# A minibinder against the phosphatase KdsC

A single loop leucine of the target meets both ends of the binder chain at this site. The target is bacterial 3-deoxy-D-manno-octulosonate 8-phosphate phosphatase, KdsC, and the binder is a two-helix minibinder of 64 residues. All structures and binding outcomes here are predictions, not measurements.

Target sequence: MVPALKKKAKEIRALVLDVDGVLSDGRITYDSAGRELKAFHVRDGAAIKWLQRFGIEVAIITGRTSGPVRVRARELGITTVIQGALDKLPPFEKFLKRKKLPALAVAFMGDDLLDLPILRRVGLSACPADAVKEVRAAVDLVTRACSGRGAVRELAELLLQARGHWPKLMERYNL

Starting binder: SIFPDYENPSPETRAKLALIRARNRAELAEVQAEMARDGSTEALDDIEFGIEVALEELNSVLDD

Co-folded model of the target and the binder:
Amino acid sequence: MVPALKKKAKEIRALVLDVDGVLSDGRITYDSAGRELKAFHVRDGAAIKWLQRFGIEVAIITGRTSGPVRVRARELGITTVIQGALDKLPPFEKFLKRKKLPALAVAFMGDDLLDLPILRRVGLSACPADAVKEVRAAVDLVTRACSGRGAVRELAELLLQARGHWPKLMERYNL
Amino acid sequence: SIFPDYENPSPETRAKLALIRARNRAELAEVQAEMARDGSTEALDDIEFGIEVALEELNSVLDD
């Protein structure tokens, strides 16, 4: 881990995530009745649970509204979910106020131009390998994994490692 | 705003946003009813907060 990135990661107290093109692979899937389906990666879910176990808040801010996002958040114990965020920056600032967090204590993963206002504000900005080029050029971390395929897991592991939680987690699994 | 489509939405976009607002209002009422019956928790407060933030944005686009 690059020392500058580790320094930023050590200060992170919350992870805020987009959904489409971050937790999901960005495809929009419908059934024959027009109901939206989403697919999420189980390893991202495991890592989100680990973050919360070690006291790192996890929140979702997304522009879309869909039932599957609410279901997944409930499964993972993510209680702060803001859907239908037309401009993500005002909701993000309200989240900071509510949690009494400076932006420098927050990591954010986004994938598209809409995310740039938050990405420029946070203490650690990240995107999946398949994010748009302008976002990849602007963030602190481009994951090797693609969206919906472990990108969030990769960031979560980095946060846990930087904060010294990873060895404690490995002891749980006899490693 | 950096999102012109949401500052002056088409009739079709307004209709979609109104449906989203109606769903969020219904969910808010359900959460608030649970809080009234069983008391608030940090989790319920967070859920309420997220819905209220979303409604504030939708109201600013759909209402004035």

That leucine, target L86, touches binder F3, Y6 and V61. Along the binder's second helix, F49 and V53 supply nonpolar packing, while D46 pairs with target R98 and K99. Each mutant is built on, and compared with, the best design so far, called the reference.

## L17V

Adding L17V to the binder should make binding much weaker. In the first helix, L17 only grazes target L86, yet the mutant has no reliable docked structure. So faint a contact does not explain the loss; perhaps the smaller valine leaves the binder itself underpacked.

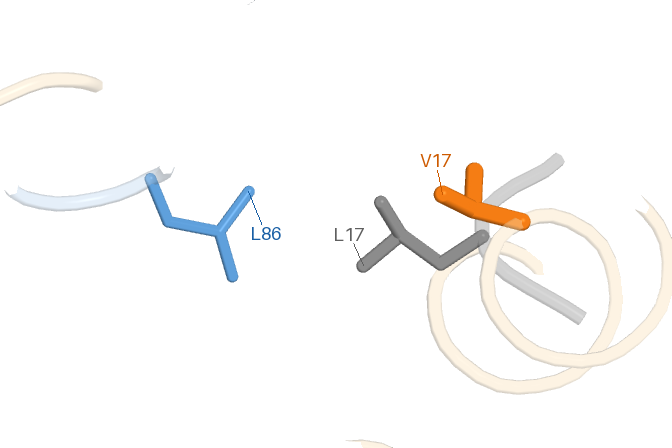
L17V overlaid on the reference pose near target L86, with the old side chain gray, the new one orange and the target blue. Here and below, any dashes link polar atoms that lie close in one sampled model; some don't hold up in repeat predictions, and the text doesn't count them.

## F49Y

Carrying F49Y, the modelled complex appears far less stable than the reference. Binder F49 lies against target T80, K94, F95 and R98, whereas the tyrosine mutant cannot be placed with confidence. Only a hydroxyl is added, which suggests that this pocket lacks either room or a polar partner for it.

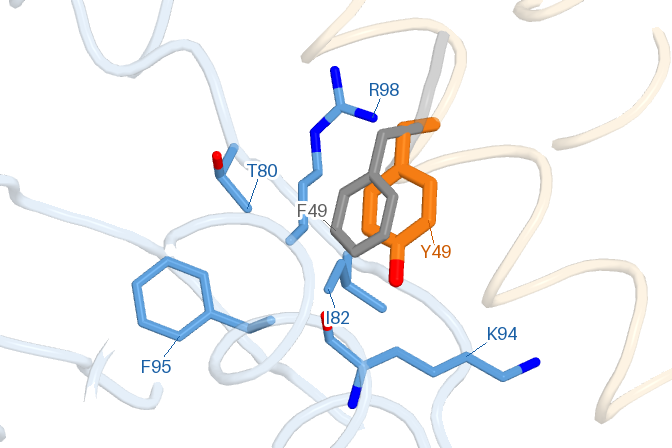
F49Y among target T80, I82, K94, F95 and R98.

## G50E/V53L/E56Q

The binder is changed by G50E/V53L/E56Q, and severe impairment of binding is predicted. In the reference, G50 skims target V81 and I82, V53 rests on target I82, P91 and K94, and E56 forms a salt bridge with that lysine. No convincing complex remains. Crowding or the lost charge could be responsible.

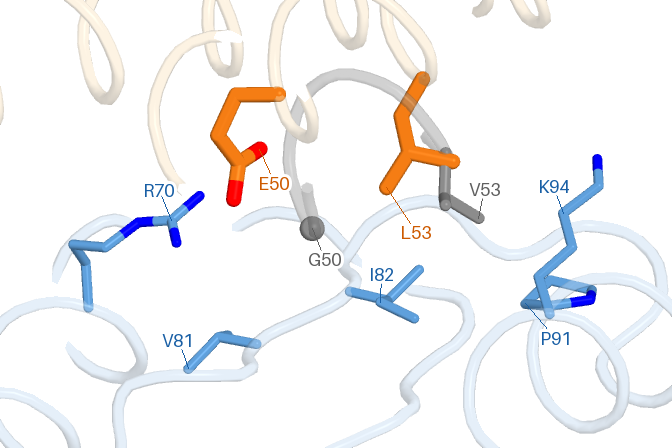
V53L and G50E overlaid on the reference pose near target V81, I82, P91 and K94.

## I2P/N24F/D46E

The I2P/N24F/D46E mutant is predicted to bind far worse. Binder I2 and N24 make only glancing contact with target P117 and T65, respectively, while D46 hydrogen-bonds to target T79 in addition to its two salt bridges. The mutant's placement is uncertain, and no one change can be blamed.

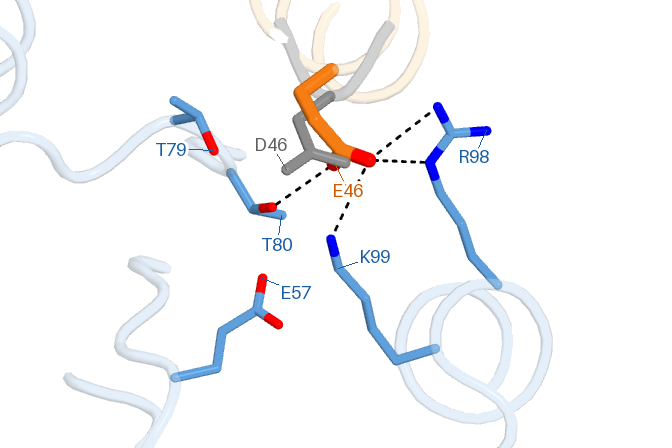
D46E beside target E57, T79, T80, R98 and K99.

## A54L/V61K

Adding A54L/V61K should leave binding about the same. Where A54 brushes target I82 and Q83, leucine reaches target G84, but K61 gives up valine's contact with target L86. Binder I2 also gains target G63, while F3 loses target D87 and L114. Gains and losses may cancel, and the starting design remains the reference.

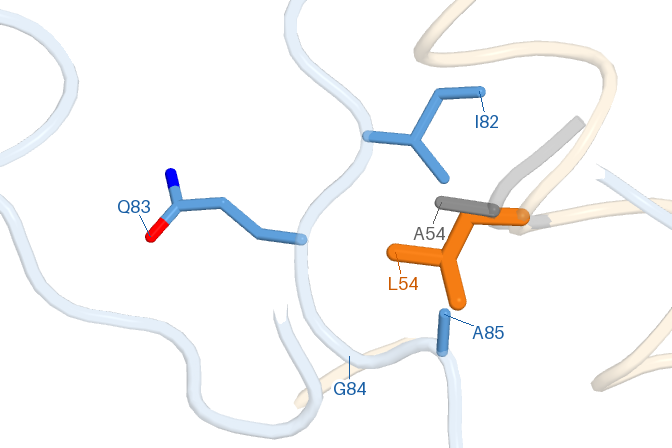
A54L beside target I82, Q83, G84 and A85.

## A43E/E56N

With A43E/E56N, the computed complex looks much less stable than the reference. Binder A43 originally touches target T79 and E56 pairs with target K94; afterwards, no binding position is well defined. Neutral asparagine cannot keep the salt bridge, and glutamate may fit poorly in alanine's place.

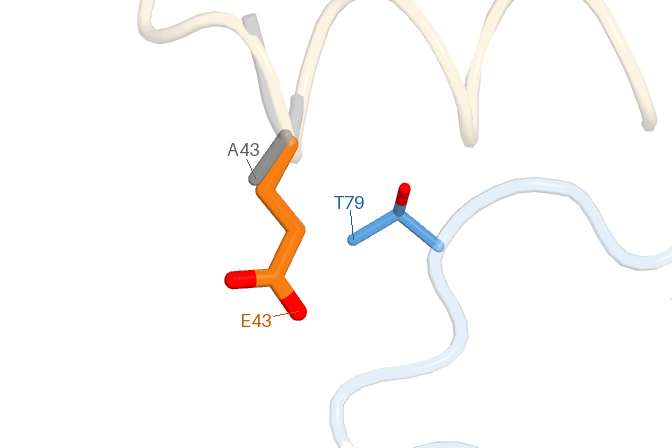
A43E overlaid on the reference pose beside target T79.

## L19A

The change is L19A, and what follows is a large predicted enhancement of binding. Neither side chain at this first-helix position holds a steady target contact, so the effect is presumably indirect. The binder's N-terminus shifts its contacts: S1 gains packing and a backbone-to-backbone hydrogen bond with target L86, I2 meets target R64, and F3 releases target D87 and L114. This mutant becomes the reference.

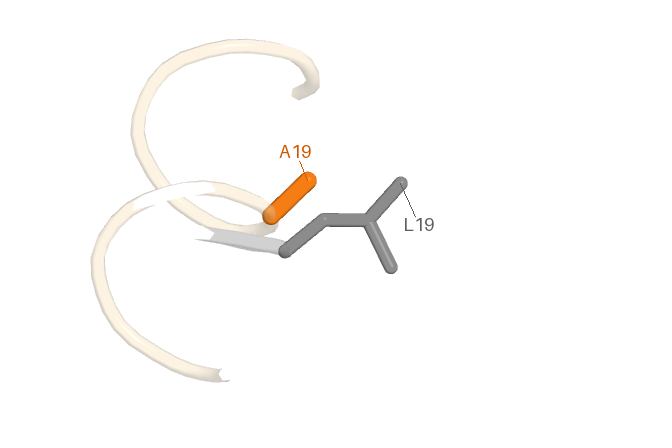
L19A, with no target residue near enough to draw.

## F49L/V53L/A54E

The F49L/V53L/A54E mutant is expected to bind much worse, and it has no dependable pose. All three positions are on the second helix, where F49 and V53 cover the patch around target I82, K94 and F95, and A54 grazes its edge. Removing a ring, enlarging a neighbor and adding a charge could each spoil the fit.

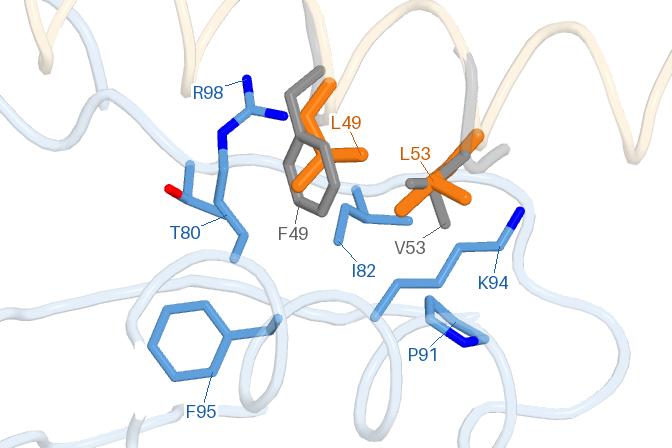
F49L and V53L against target T80, I82, P91, K94, F95 and R98.

## R23K/D46L

Introducing R23K/D46L should weaken binding greatly. Binder R23 hardly reaches target T65, and lysine preserves its charge. Leucine, however, cannot reproduce the polar bonds from D46 to target T79, R98 and K99. D46L is thus the likelier reason that no clear complex forms, although it is not tested alone.

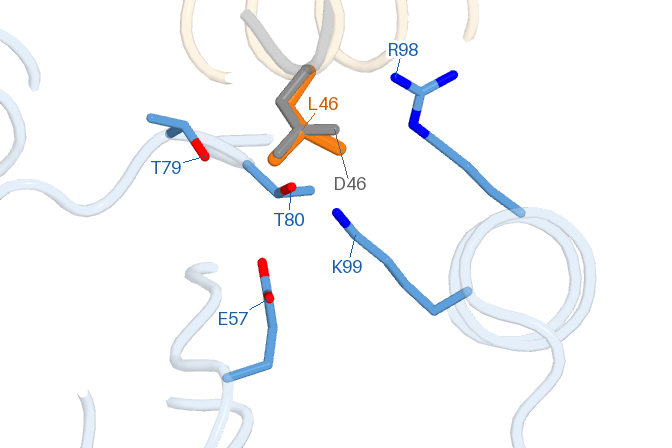
D46L overlaid on the reference pose near target T79, R98 and K99.

## I2V/F49I/E57V

Carrying I2V/F49I/E57V, the predicted complex appears far less stable, with no trustworthy arrangement. In the reference, I2 touches target R64, F49 fills its pocket, and binder E57 hydrogen-bonds to the backbone of target L86 and D87. Valine's side chain cannot make those bonds and isoleucine lacks the flat ring, so two anchors may fail together.

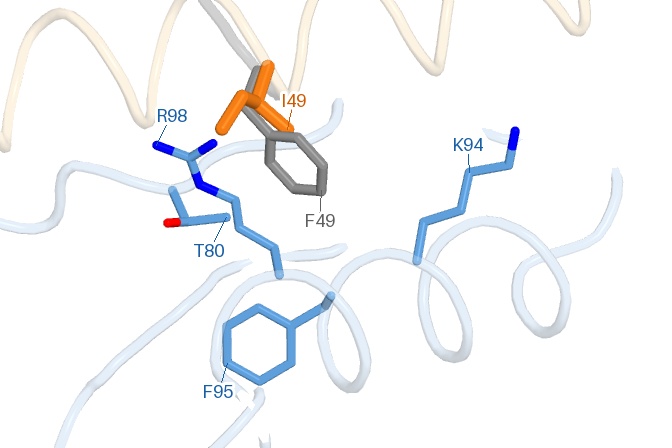
F49I overlaid on the reference pose among target T80, K94, F95 and R98.

## F3I/D46A/F49S

The binder receives F3I/D46A/F49S, and the computed result is a steep loss of binding. By now F3 only brushes target L86, but the other changes remove the carboxylate and the ring that both engage target R98. That double loss plausibly explains why the mutant finds no settled position.

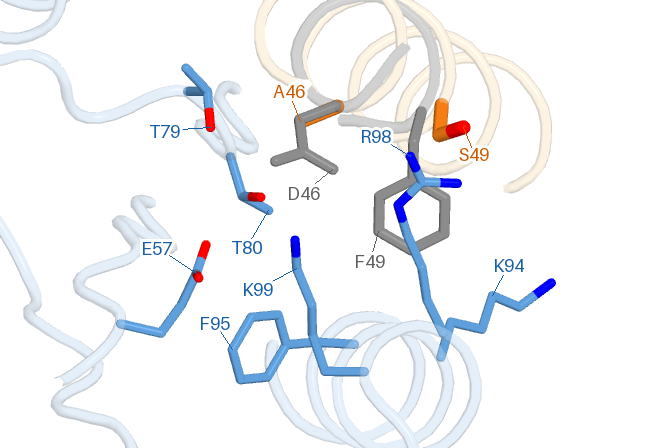
D46A and F49S overlaid on the reference pose near target T79, F95, R98 and K99.

## R23D/I47V

The R23D/I47V mutant is predicted to bind better. D23 turns a marginal contact with target T65 into a hydrogen bond, while V47 retains isoleucine's packing and backbone hydrogen bond with target T79. Binder I20 also settles against target T65 and N24 bonds to the backbone of target Q83, though A43 leaves target T79. The first helix seems better seated, and both changes are carried forward.

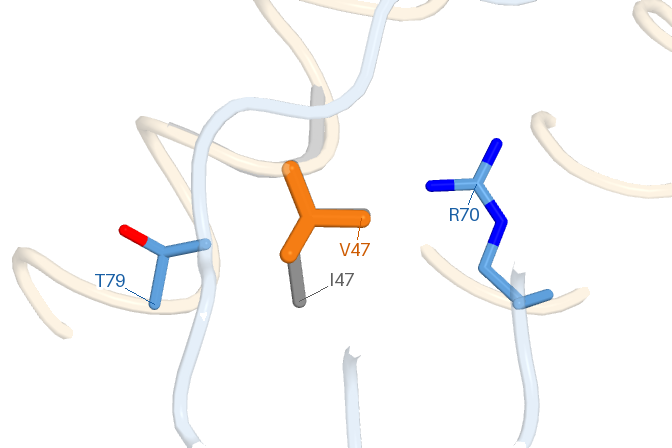
I47V near target R70 and T79.

## V47E

Adding V47E should make binding tighter. Glutamate keeps both interactions with target T79 and adds a salt bridge to target R74, while binder A43 regains its contact with that threonine. The likely lesson is that a longer, acidic side chain can reach a positive partner without giving up packing. E47 joins the reference.

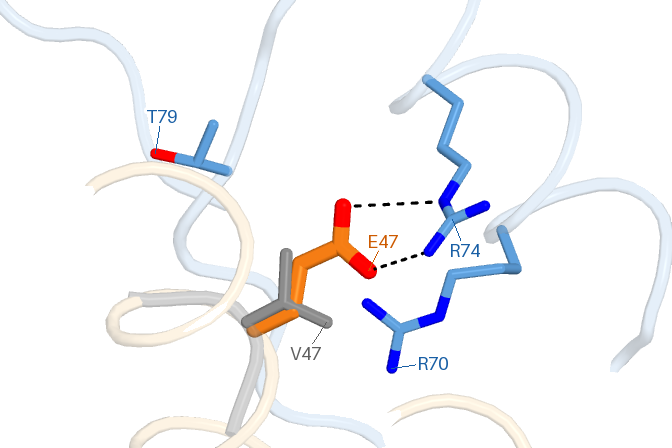
V47E near target R70, R74 and T79.

## D46E/E47I

With D46E/E47I, the modelled complex appears less stable than the reference. E46 keeps its salt bridges, but both positions lose their hydrogen bonds to target T79, and I47 cannot pair with target R74. Binder E27 gains packing against target R70 as I51 loses it, and A43 slips off target T79. The missing polar bonds probably account for the decline.

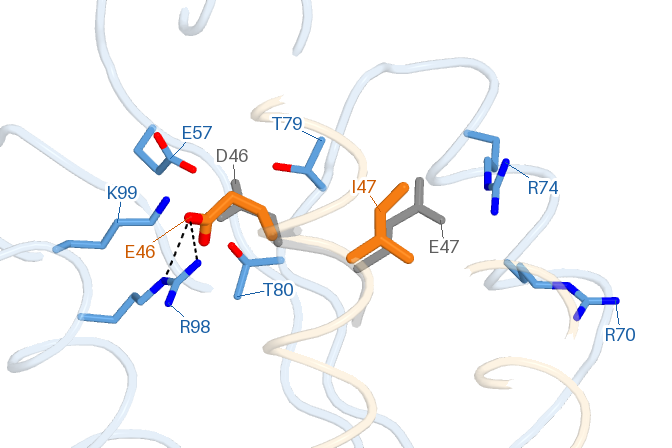
D46E and E47I near target R70, R74, T79, R98 and K99.

## E7K/L17I/E57Q

The binder is changed by E7K/L17I/E57Q, and the expected effect is enhanced binding. I17 packs against target L86, which leucine only grazes. Since isoleucine is branched like valine, the L17V result may reflect size more than branching. Binder Q57 keeps the hydrogen bonds to the backbone of target L86 and D87 and adds packing with the latter, perhaps because a neutral amide escapes its repulsion.

Position 7 has no steady target contact before or after. Elsewhere, binder S1 and F3 add contacts with target L86, and I20 with target G84. All three changes enter the reference, with their individual contributions unknown.

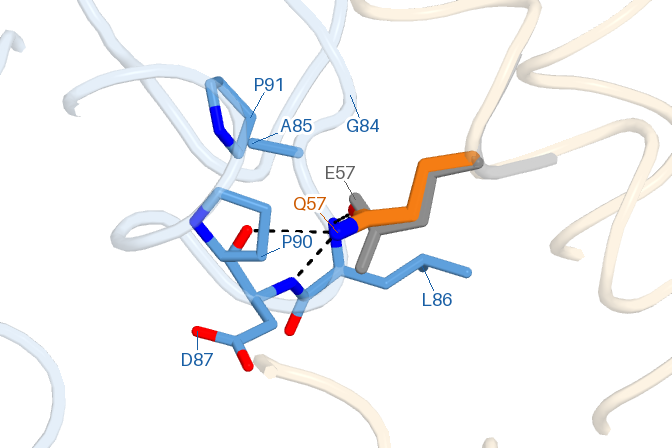
Binder E57Q beside target G84, A85, L86, D87, P90 and P91.

## N24D/E47I

The N24D/E47I mutant is computed to bind far worse. D24 loses the hydrogen bond to the backbone of target Q83, possibly because aspartate lacks asparagine's donor group. I47 holds on to target T79 but forfeits the salt bridge to target R74. Binder I20 and D23 also part from target G84 and T65, respectively, and a new contact between Q57 and target P91 does not compensate.

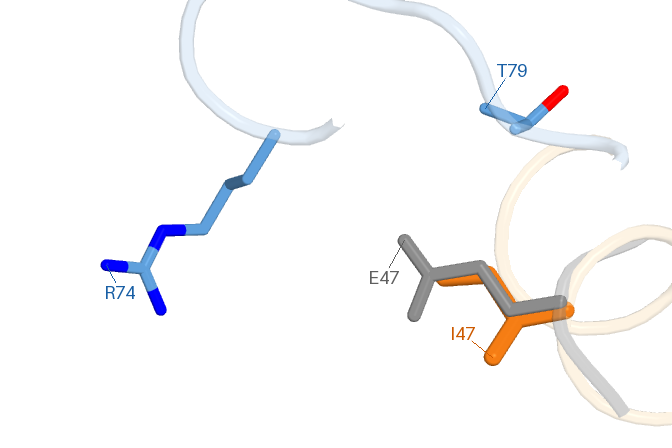
E47I beside target R74 and T79.

## D46E

Adding D46E alone should make essentially no difference to binding. Glutamate keeps the salt bridges to target R98 and K99, moves its hydrogen bond from target T79 to T80, and no longer sits close to the like-charged target E57. Binder A43 loses its contact with target T79. The reference stands. This tolerance suggests that the accompanying changes drive the earlier losses involving D46E, although those backgrounds differ.

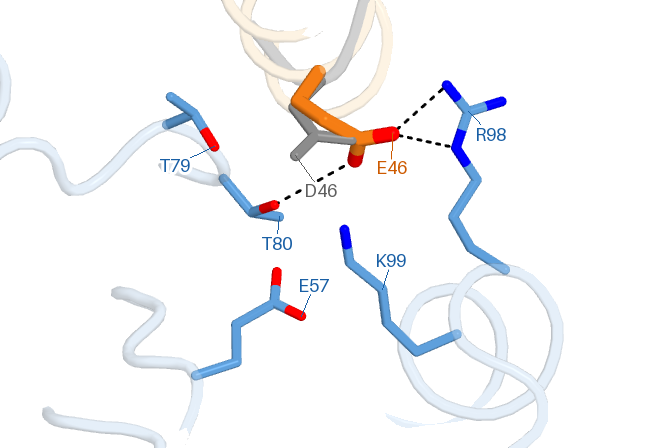
D46E among target E57, T79, T80, R98 and K99.

## The final design and what the target favors

The best design carries E7K/L17I/L19A/R23D/I47E/E57Q. It is predicted to bind far better than the start, and its interface is modelled with confidence.

Final binder: SIFPDYKNPSPETRAKIAAIRADNRAELAEVQAEMARDGSTEALDDEEFGIEVALEQLNSVLDD

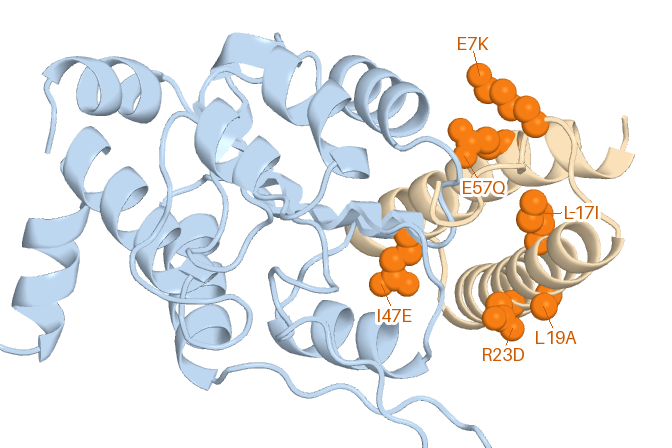
The final complex, with the target pale blue, the binder pale orange and the side chains that differ from the start as orange spheres.

The predictions favor a nonpolar center on the second helix: phenylalanine at binder position 49, against target F95 and its neighbors, with V53 beside it. Around this center they favor acids facing the target's basic residues. Aspartate or glutamate at 46 meets target R98 and K99, E34 and E47 meet target R74, E27 meets target R70, and E56 meets target K94.

At the loop bearing target L86, the favored design combines packing from binder F3, Y6, I17, L58 and V61 with hydrogen bonds from S1 and Q57. Its first helix offers D23 to target T65 and a neutral amide, N24, to the backbone of target Q83. Alanine is preferred to leucine at 19, even without a steady target contact.

The predictions argue most directly against tyrosine at 49 and valine at 17. With less certainty, because the changes come in groups, they also discourage nonaromatic residues at 49, leucine at 53, aspartate at 24, and removing the negative charge at 46, 47 or 56.